A histidine in a surface loop, flanked by hydrophobic residues, marks this site on a fungal cyclin-dependent kinases regulatory subunit. The binder is a helical miniprotein of 85 residues. All structures and binding effects here are computed, not measured in a laboratory.

Target sequence: MHAFILLLEIFGGKVDPGTMSHVPITQRKQLQNDILEYRDSIVYSDKYTDDYFEYRHVILPKPLAKYVLTDRLMTDEEWRGIGIQQSLGWEHYMIHAPEPHVIMFRREKNYTEKYLMMRKGKQTINVQ

Starting binder: MSAAERLRALVLFFSLLPRARQAARRGDRKRALELAKQALRKAAEHFGGNAEYYYDRVRYMAEEAGFPEEDREEIEREIEELRQQ

In silico complex, binder last:
Amino acid sequence: MHAFILLLEIFGGKVDPGTMSHVPITQRKQLQNDILEYRDSIVYSDKYTDDYFEYRHVILPKPLAKYVLTDRLMTDEEWRGIGIQQSLGWEHYMIHAPEPHVIMFRREKNYTEKYLMMRKGKQTINVQ
Amino acid sequence: MSAAERLRALVLFFSLLPRARQAARRGDRKRALELAKQALRKAAEHFGGNAEYYYDRVRYMAEEAGFPEEDREEIEREIEELRQQ
Repeated sequence: MHAFILLLEIFGGKVDPGTMSHVPITQRKQLQNDILEYRDSIVYSDKYTDDYFEYRHVILPKPLAKYVLTDRLMTDEEWRGIGIQQSLGWEHYMIHAPEPHVIMFRREKNYTEKYLMMRKGKQTINVQ
Repeated sequence: MSAAERLRALVLFFSLLPRARQAARRGDRKRALELAKQALRKAAEHFGGNAEYYYDRVRYMAEEAGFPEEDREEIEREIEELRQQ
């Protein structure tokens, strides 16, 4: 097993900060400060599965919840940009209307295995 | 209820829906209905005044998964019983 894939884990080597492009320029400094103060207050659920997906949900603390998009799903970069930290492949797949600060994620069950295949995949497998 | 307890309740409820859908797709009609009714009971137990939203989630799952009309009627009977508790 090449250790390179472990270093690509968001938590293993480099935090992907995402983007704040969906946040007005005047609020981006405040968001940076709110992430520093409140990211450890984000609560991450255990996973559950069906035949094809694993699921995980997240509750944002109120200071971060105000940055949630309520009229469309967030992109990977957008939910990372409000402080959520989790590995690759999770997608915001459903808006939980009663409590929009609950962010609902799913990922293909074999994502890590497919990512290993695809890490060389923008071409044939490189030995890395 | 703490955020962690709240999230655990949501996982308990939402994990039942794909299991019920899966049972229905396999033709295990009795198991599918049992899981749907478990989801209704979790919603009533954990979500209080918001329980109706979660009942709608079960209804939607049952319709999309092709539950027979008899079983969808049983879902409605269970909801009404839960409203009386």

The binder's first helix lies across target strands and loops, while its third helix meets the loop carrying target H96. Each trial mutates the working design, the best binder so far. Mutated residues are the binder's, and the residues they contact are the target's.

## Trial 1

Binder F14, in helix 1, rests against target M94, H96 and M104. Does F14->Q make the binder stick better?

Prediction: No, binding becomes far worse, and no reliable bound structure emerges. A polar amide is probably a poor substitute for an aromatic ring beside two methionines.

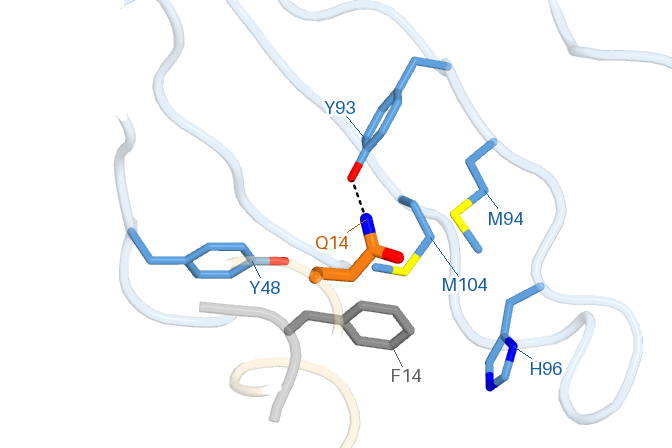
F14->Q near target M94, H96 and M104, with the old side chain gray, the new one orange and target residues blue. These views use one predicted model apiece and draw its polar contacts as dashes; only those that persist from model to model count as bonds in the text.

## Trial 2

A9, in helix 1, has no lasting contact with the target. Does A9->K improve affinity?

Prediction: Yes, affinity improves, and K9 joins the working design. The lysine makes no lasting contact either, and binder R57 leaves target M94, so the contacts do not explain the gain.

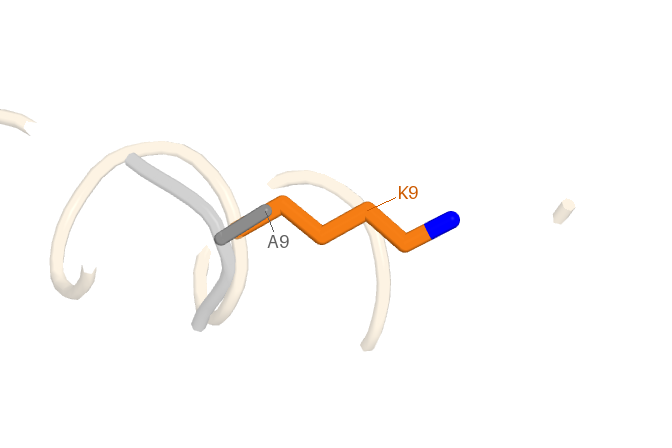
A9->K, with no target residue close enough to draw.

## Trial 3

L7, in helix 1, nestles among target V43, Y44, S45, H57, V58 and I59. After L7->M, how does the binder compare with the working design?

Prediction: It binds worse. Methionine reaches the same residues and binder F14 gains target H57, but binder A3 and V11 lose their contacts with I59 and Y48. Leucine's shape may seat the helix better.

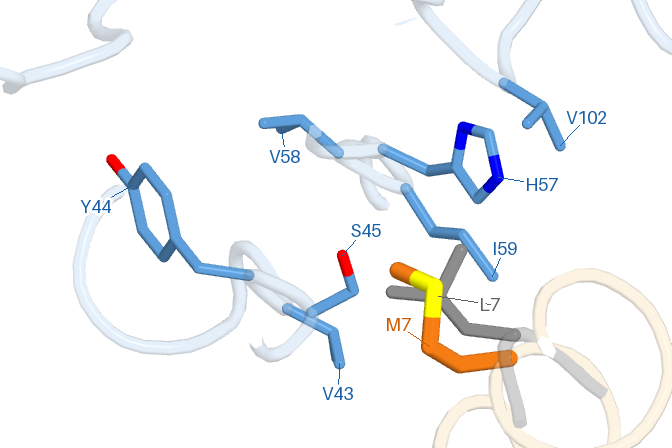
L7->M among target V43, Y44, S45, H57, V58 and I59.

## Trial 4

L10, in helix 1, leans on target V102. Does L10->R strengthen binding?

Prediction: No, binding is far worse, with no dependable pose. A long, charged side chain probably cannot settle against this nonpolar strand residue.

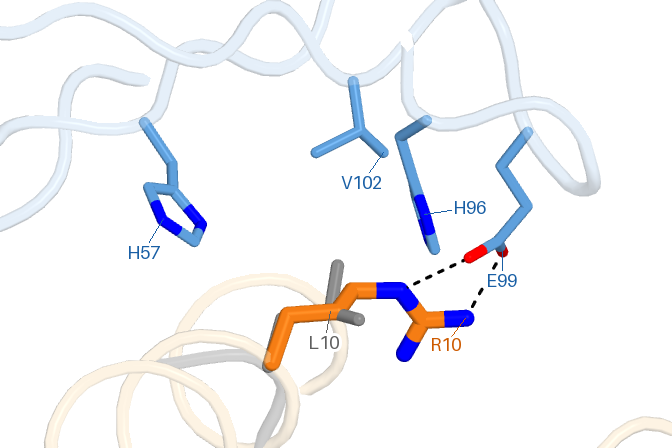
L10->R near target H96 and V102.

## Trial 5

R6, in helix 1, lies against target I59 and forms a salt bridge with E99. Is affinity higher with R6->Q?

Prediction: No, affinity drops. Glutamine keeps I59 and hydrogen-bonds to E99, while binder A3 gains target V43 and binder L7 loses V58. These shifts do not single out a cause.

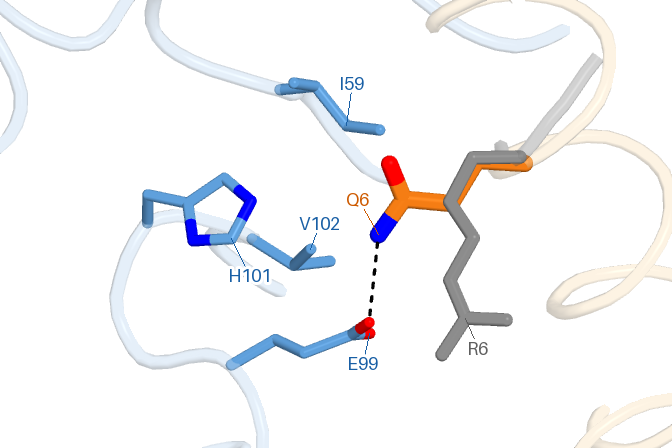
R6->Q beside target I59 and E99.

## Trial 6

R26, at the far end of helix 1, forms a salt bridge with target D51. How does R26->A compare with the working design?

Prediction: It binds comparably, and R26 stays. Alanine makes no lasting contact, suggesting that the bridge adds little, as is common for charge pairs exposed to water.

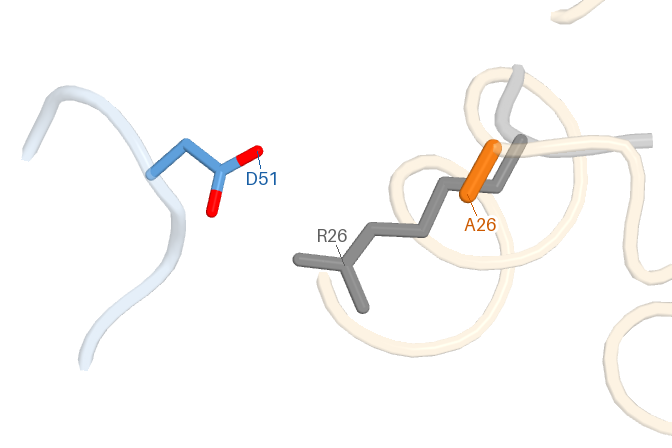
R26->A near target D51.

## Trial 7

R6 touches target I59 and E99, L10 touches V102, and Y53, in helix 3, covers H96 and P98. Does R6->Q/L10->F/Y53->E make the binder hold on better?

Prediction: No, binding becomes far worse, and the binder cannot be placed reliably. R6->Q is already unfavorable alone. Crowding at position 10 or losing the ring at 53 could add to that, but neither is isolated.

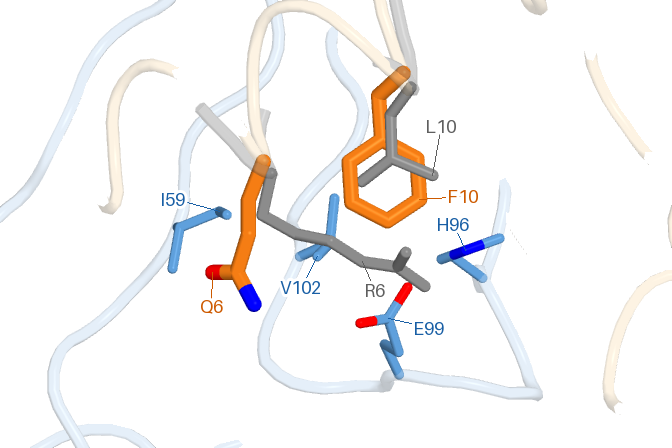
L10->F and R6->Q near target I59, H96, E99 and V102, with the variant laid onto the earlier design's pose.

## Trial 8

R26 still pairs with target D51. Does R26->P raise affinity?

Prediction: No, affinity is steady, and the mutation is set aside. The bridge disappears, and binder L7 loses target V58. Proline usually disrupts helices, but may be tolerated so near the end of one.

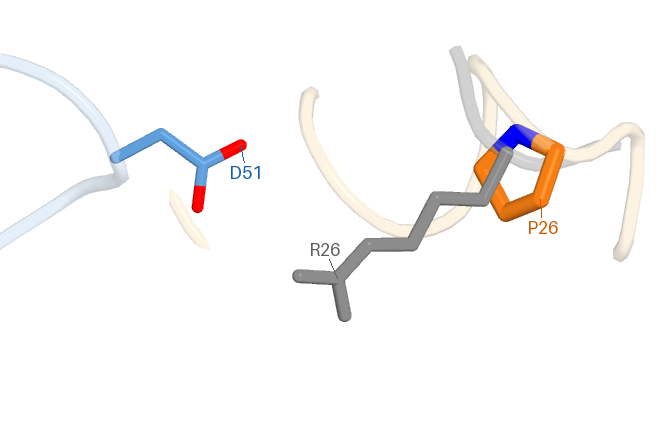
R26->P near target D51.

## Trial 9

L7 fits between the target's V43 to S45 loop and its H57 to I59 strand. Following L7->I, how does binding compare?

Prediction: It is worse than in the working design. Isoleucine loses Y44, although binder A3 gains target V43. With methionine also falling short, shape appears to matter here as well as hydrophobicity.

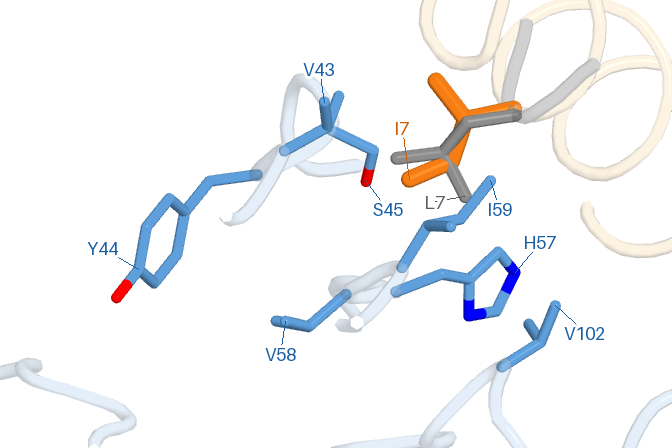
L7->I among target V43, Y44, S45, H57, V58 and I59.

## Trial 10

Y53, in helix 3, lies over target H96 and P98. Does Y53->W make the binder stick better?

Prediction: Yes, binding improves, and W53 enters the working design. Tryptophan keeps both contacts and adds A97. Binder N50 and Y54 now reach target P98, and binder A3 reaches V43. The broader ring probably covers this loop more fully, and aromatic faces pair well with proline.

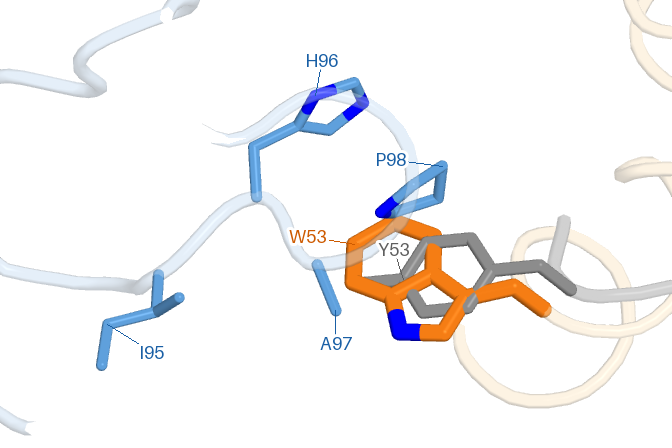
Y53->W against target H96, A97 and P98.

## Trial 11

Along helix 1, L7 sits between the target's V43 loop and H57 strand, while R21 and R26 now only graze D50 and D51, respectively. Does L7->F/R21->P/R26->E improve affinity?

Prediction: No, affinity drops sharply. F7 keeps leucine's partners, but P21 and E26 make no lasting contact, and binder A3 loses target I59. A bulky ring, a proline within the helix or an acid near target aspartates could each contribute.

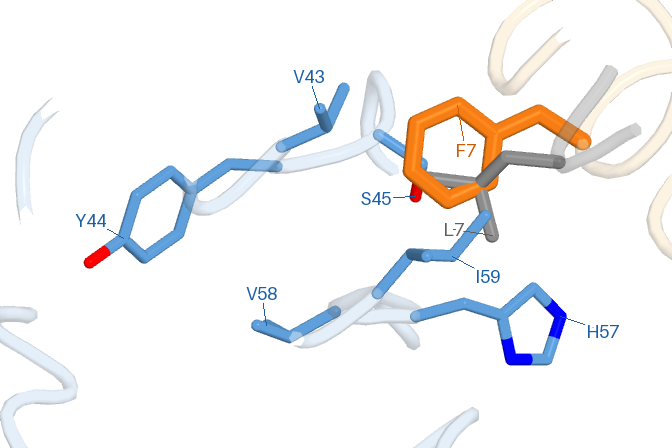
L7->F among target V43, Y44, S45, H57 and I59.

## Trial 12

Q22, in helix 1, touches target D50 and D51 and hydrogen-bonds to the latter. How does Q22->M compare with the working design?

Prediction: It binds comparably, so Q22 remains. Methionine touches both aspartates without the hydrogen bond, and binder L10 loses target H96. The bond seems dispensable, perhaps because water can replace it.

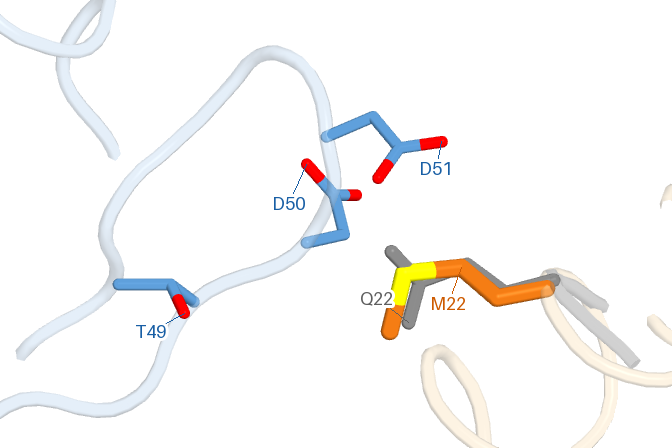
Q22->M beside target D50 and D51.

## Trial 13

L10 touches target H96 and V102, P18 in helix 1 touches Y48 and D50, and Q84 in helix 4 has no lasting contact. Does L10->I/P18->V/Q84->S strengthen binding?

Prediction: Yes, binding improves, and all three mutations enter the working design. I10 keeps leucine's partners, V18 adds target Y55, and S84 makes no lasting contact. Binder R21 gains a hydrogen bond to Y55, and binder Q22 shifts its bond to the D51 backbone. Binder A3 loses target V43, and binder F14 loses H96. Replacing proline may regularize the helix, but no single mutation can be credited.

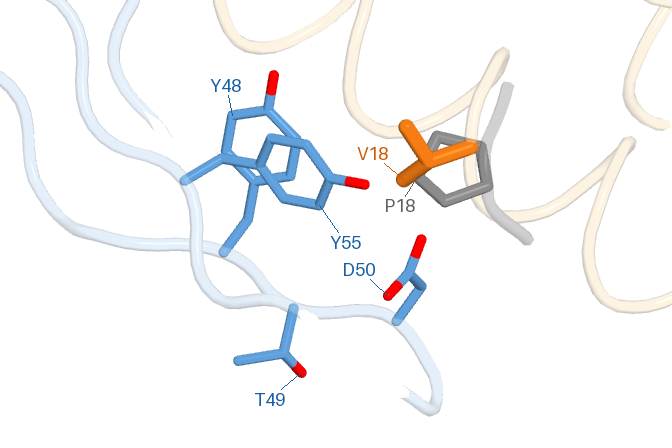
P18->V near target Y48, D50 and Y55.

## Trial 14

R21, in helix 1, now forms a salt bridge with target D50 and a hydrogen bond with Y55. Is affinity higher with R21->L?

Prediction: No, affinity is steady, and R21 stays. Leucine loses both interactions, suggesting that these polar links contribute little overall.

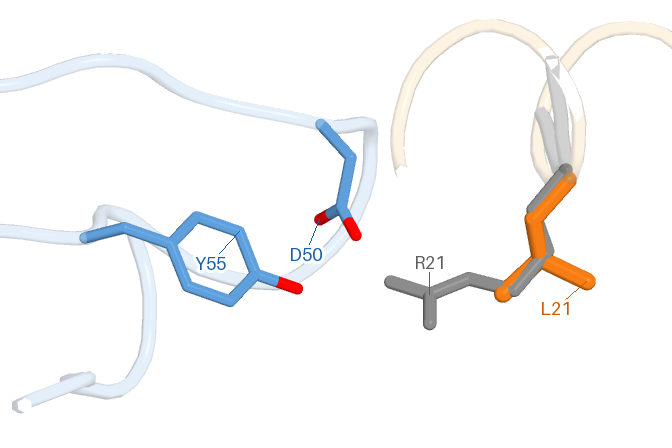
R21->L near target D50 and Y55.

## Trial 15

F14 rests on target M94 and M104, V18 on Y48, D50 and Y55, and Q22 on D50 and D51. Following F14->M/V18->F/Q22->N, how does the binder compare?

Prediction: It binds worse than the working design. M14 trades M94 for Y48, F18 loses D50, and N22 only brushes the aspartates. Binder I10, S15 and R26 also lose target H96, Y48 and D51, respectively. Helix 1 may sit less snugly, though the three effects cannot be separated.

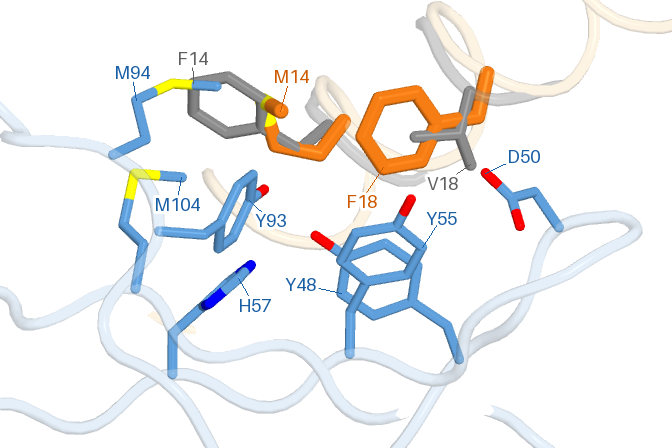
F14->M and V18->F near target Y48, D50, Y55, M94 and M104.

## Trial 16

R6 still touches target I59 and pairs with E99. Does R6->L make the binder stick better?

Prediction: No, binding stays roughly where it was, and R6 is kept. Leucine touches only E99, while binder F14 gains target Y48 and binder Y54 stops packing against H96. The salt bridge therefore appears nonessential, so its loss alone is unlikely to explain glutamine's setback.

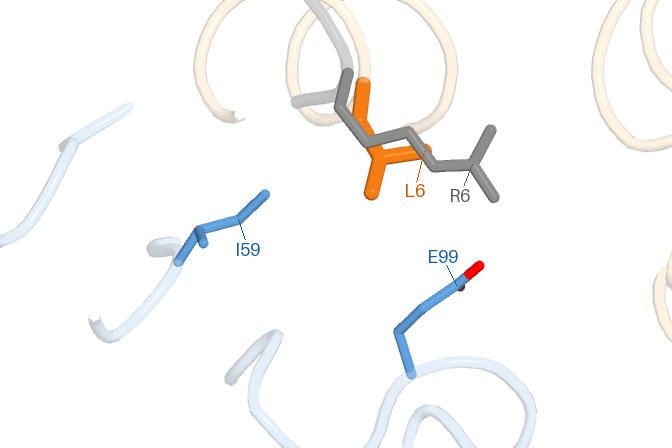
R6->L beside target I59 and E99.

## What the predictions favor

The best design overall comes from trial 13 and carries A9->K/L10->I/P18->V/Y53->W/Q84->S. It is predicted to bind far better than the starting binder, with a confidently modelled interface.

Final binder: MSAAERLRKIVLFFSLLVRARQAARRGDRKRALELAKQALRKAAEHFGGNAEWYYDRVRYMAEEAGFPEEDREEIEREIEELRSQ

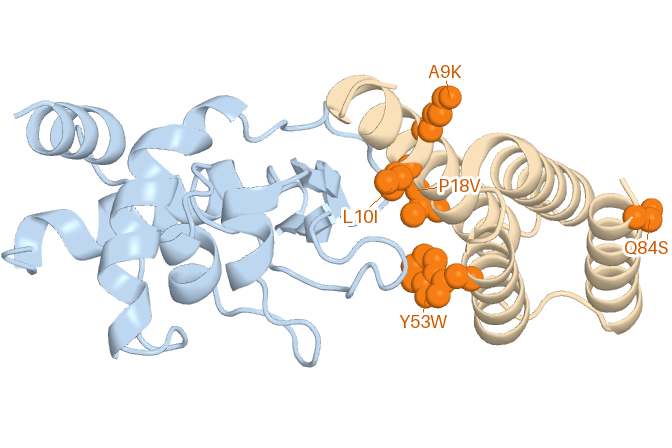
The final complex, with the target pale blue, the binder pale orange and side chains that differ from the start as orange spheres.

The predictions favor a nonpolar stripe along binder helix 1: leucine at 7 between target V43 and the H57 to I59 strand, isoleucine or leucine at 10 against H96 and V102, and phenylalanine at 14 against M94 and M104. On helix 3, they favor tryptophan at 53 over the target's H96 to P98 loop. Valine at 18 accompanies a gain shared with other mutations, and lysine at 9 helps for no evident reason.

Binder positions 21, 22 and 26, facing target D50 and D51, can each give up their polar links with little predicted cost, and position 6 accepts arginine or leucine. The changes to avoid are glutamine at 6, methionine or isoleucine at 7, and above all arginine at 10 or glutamine at 14, where this target appears to want hydrophobic side chains.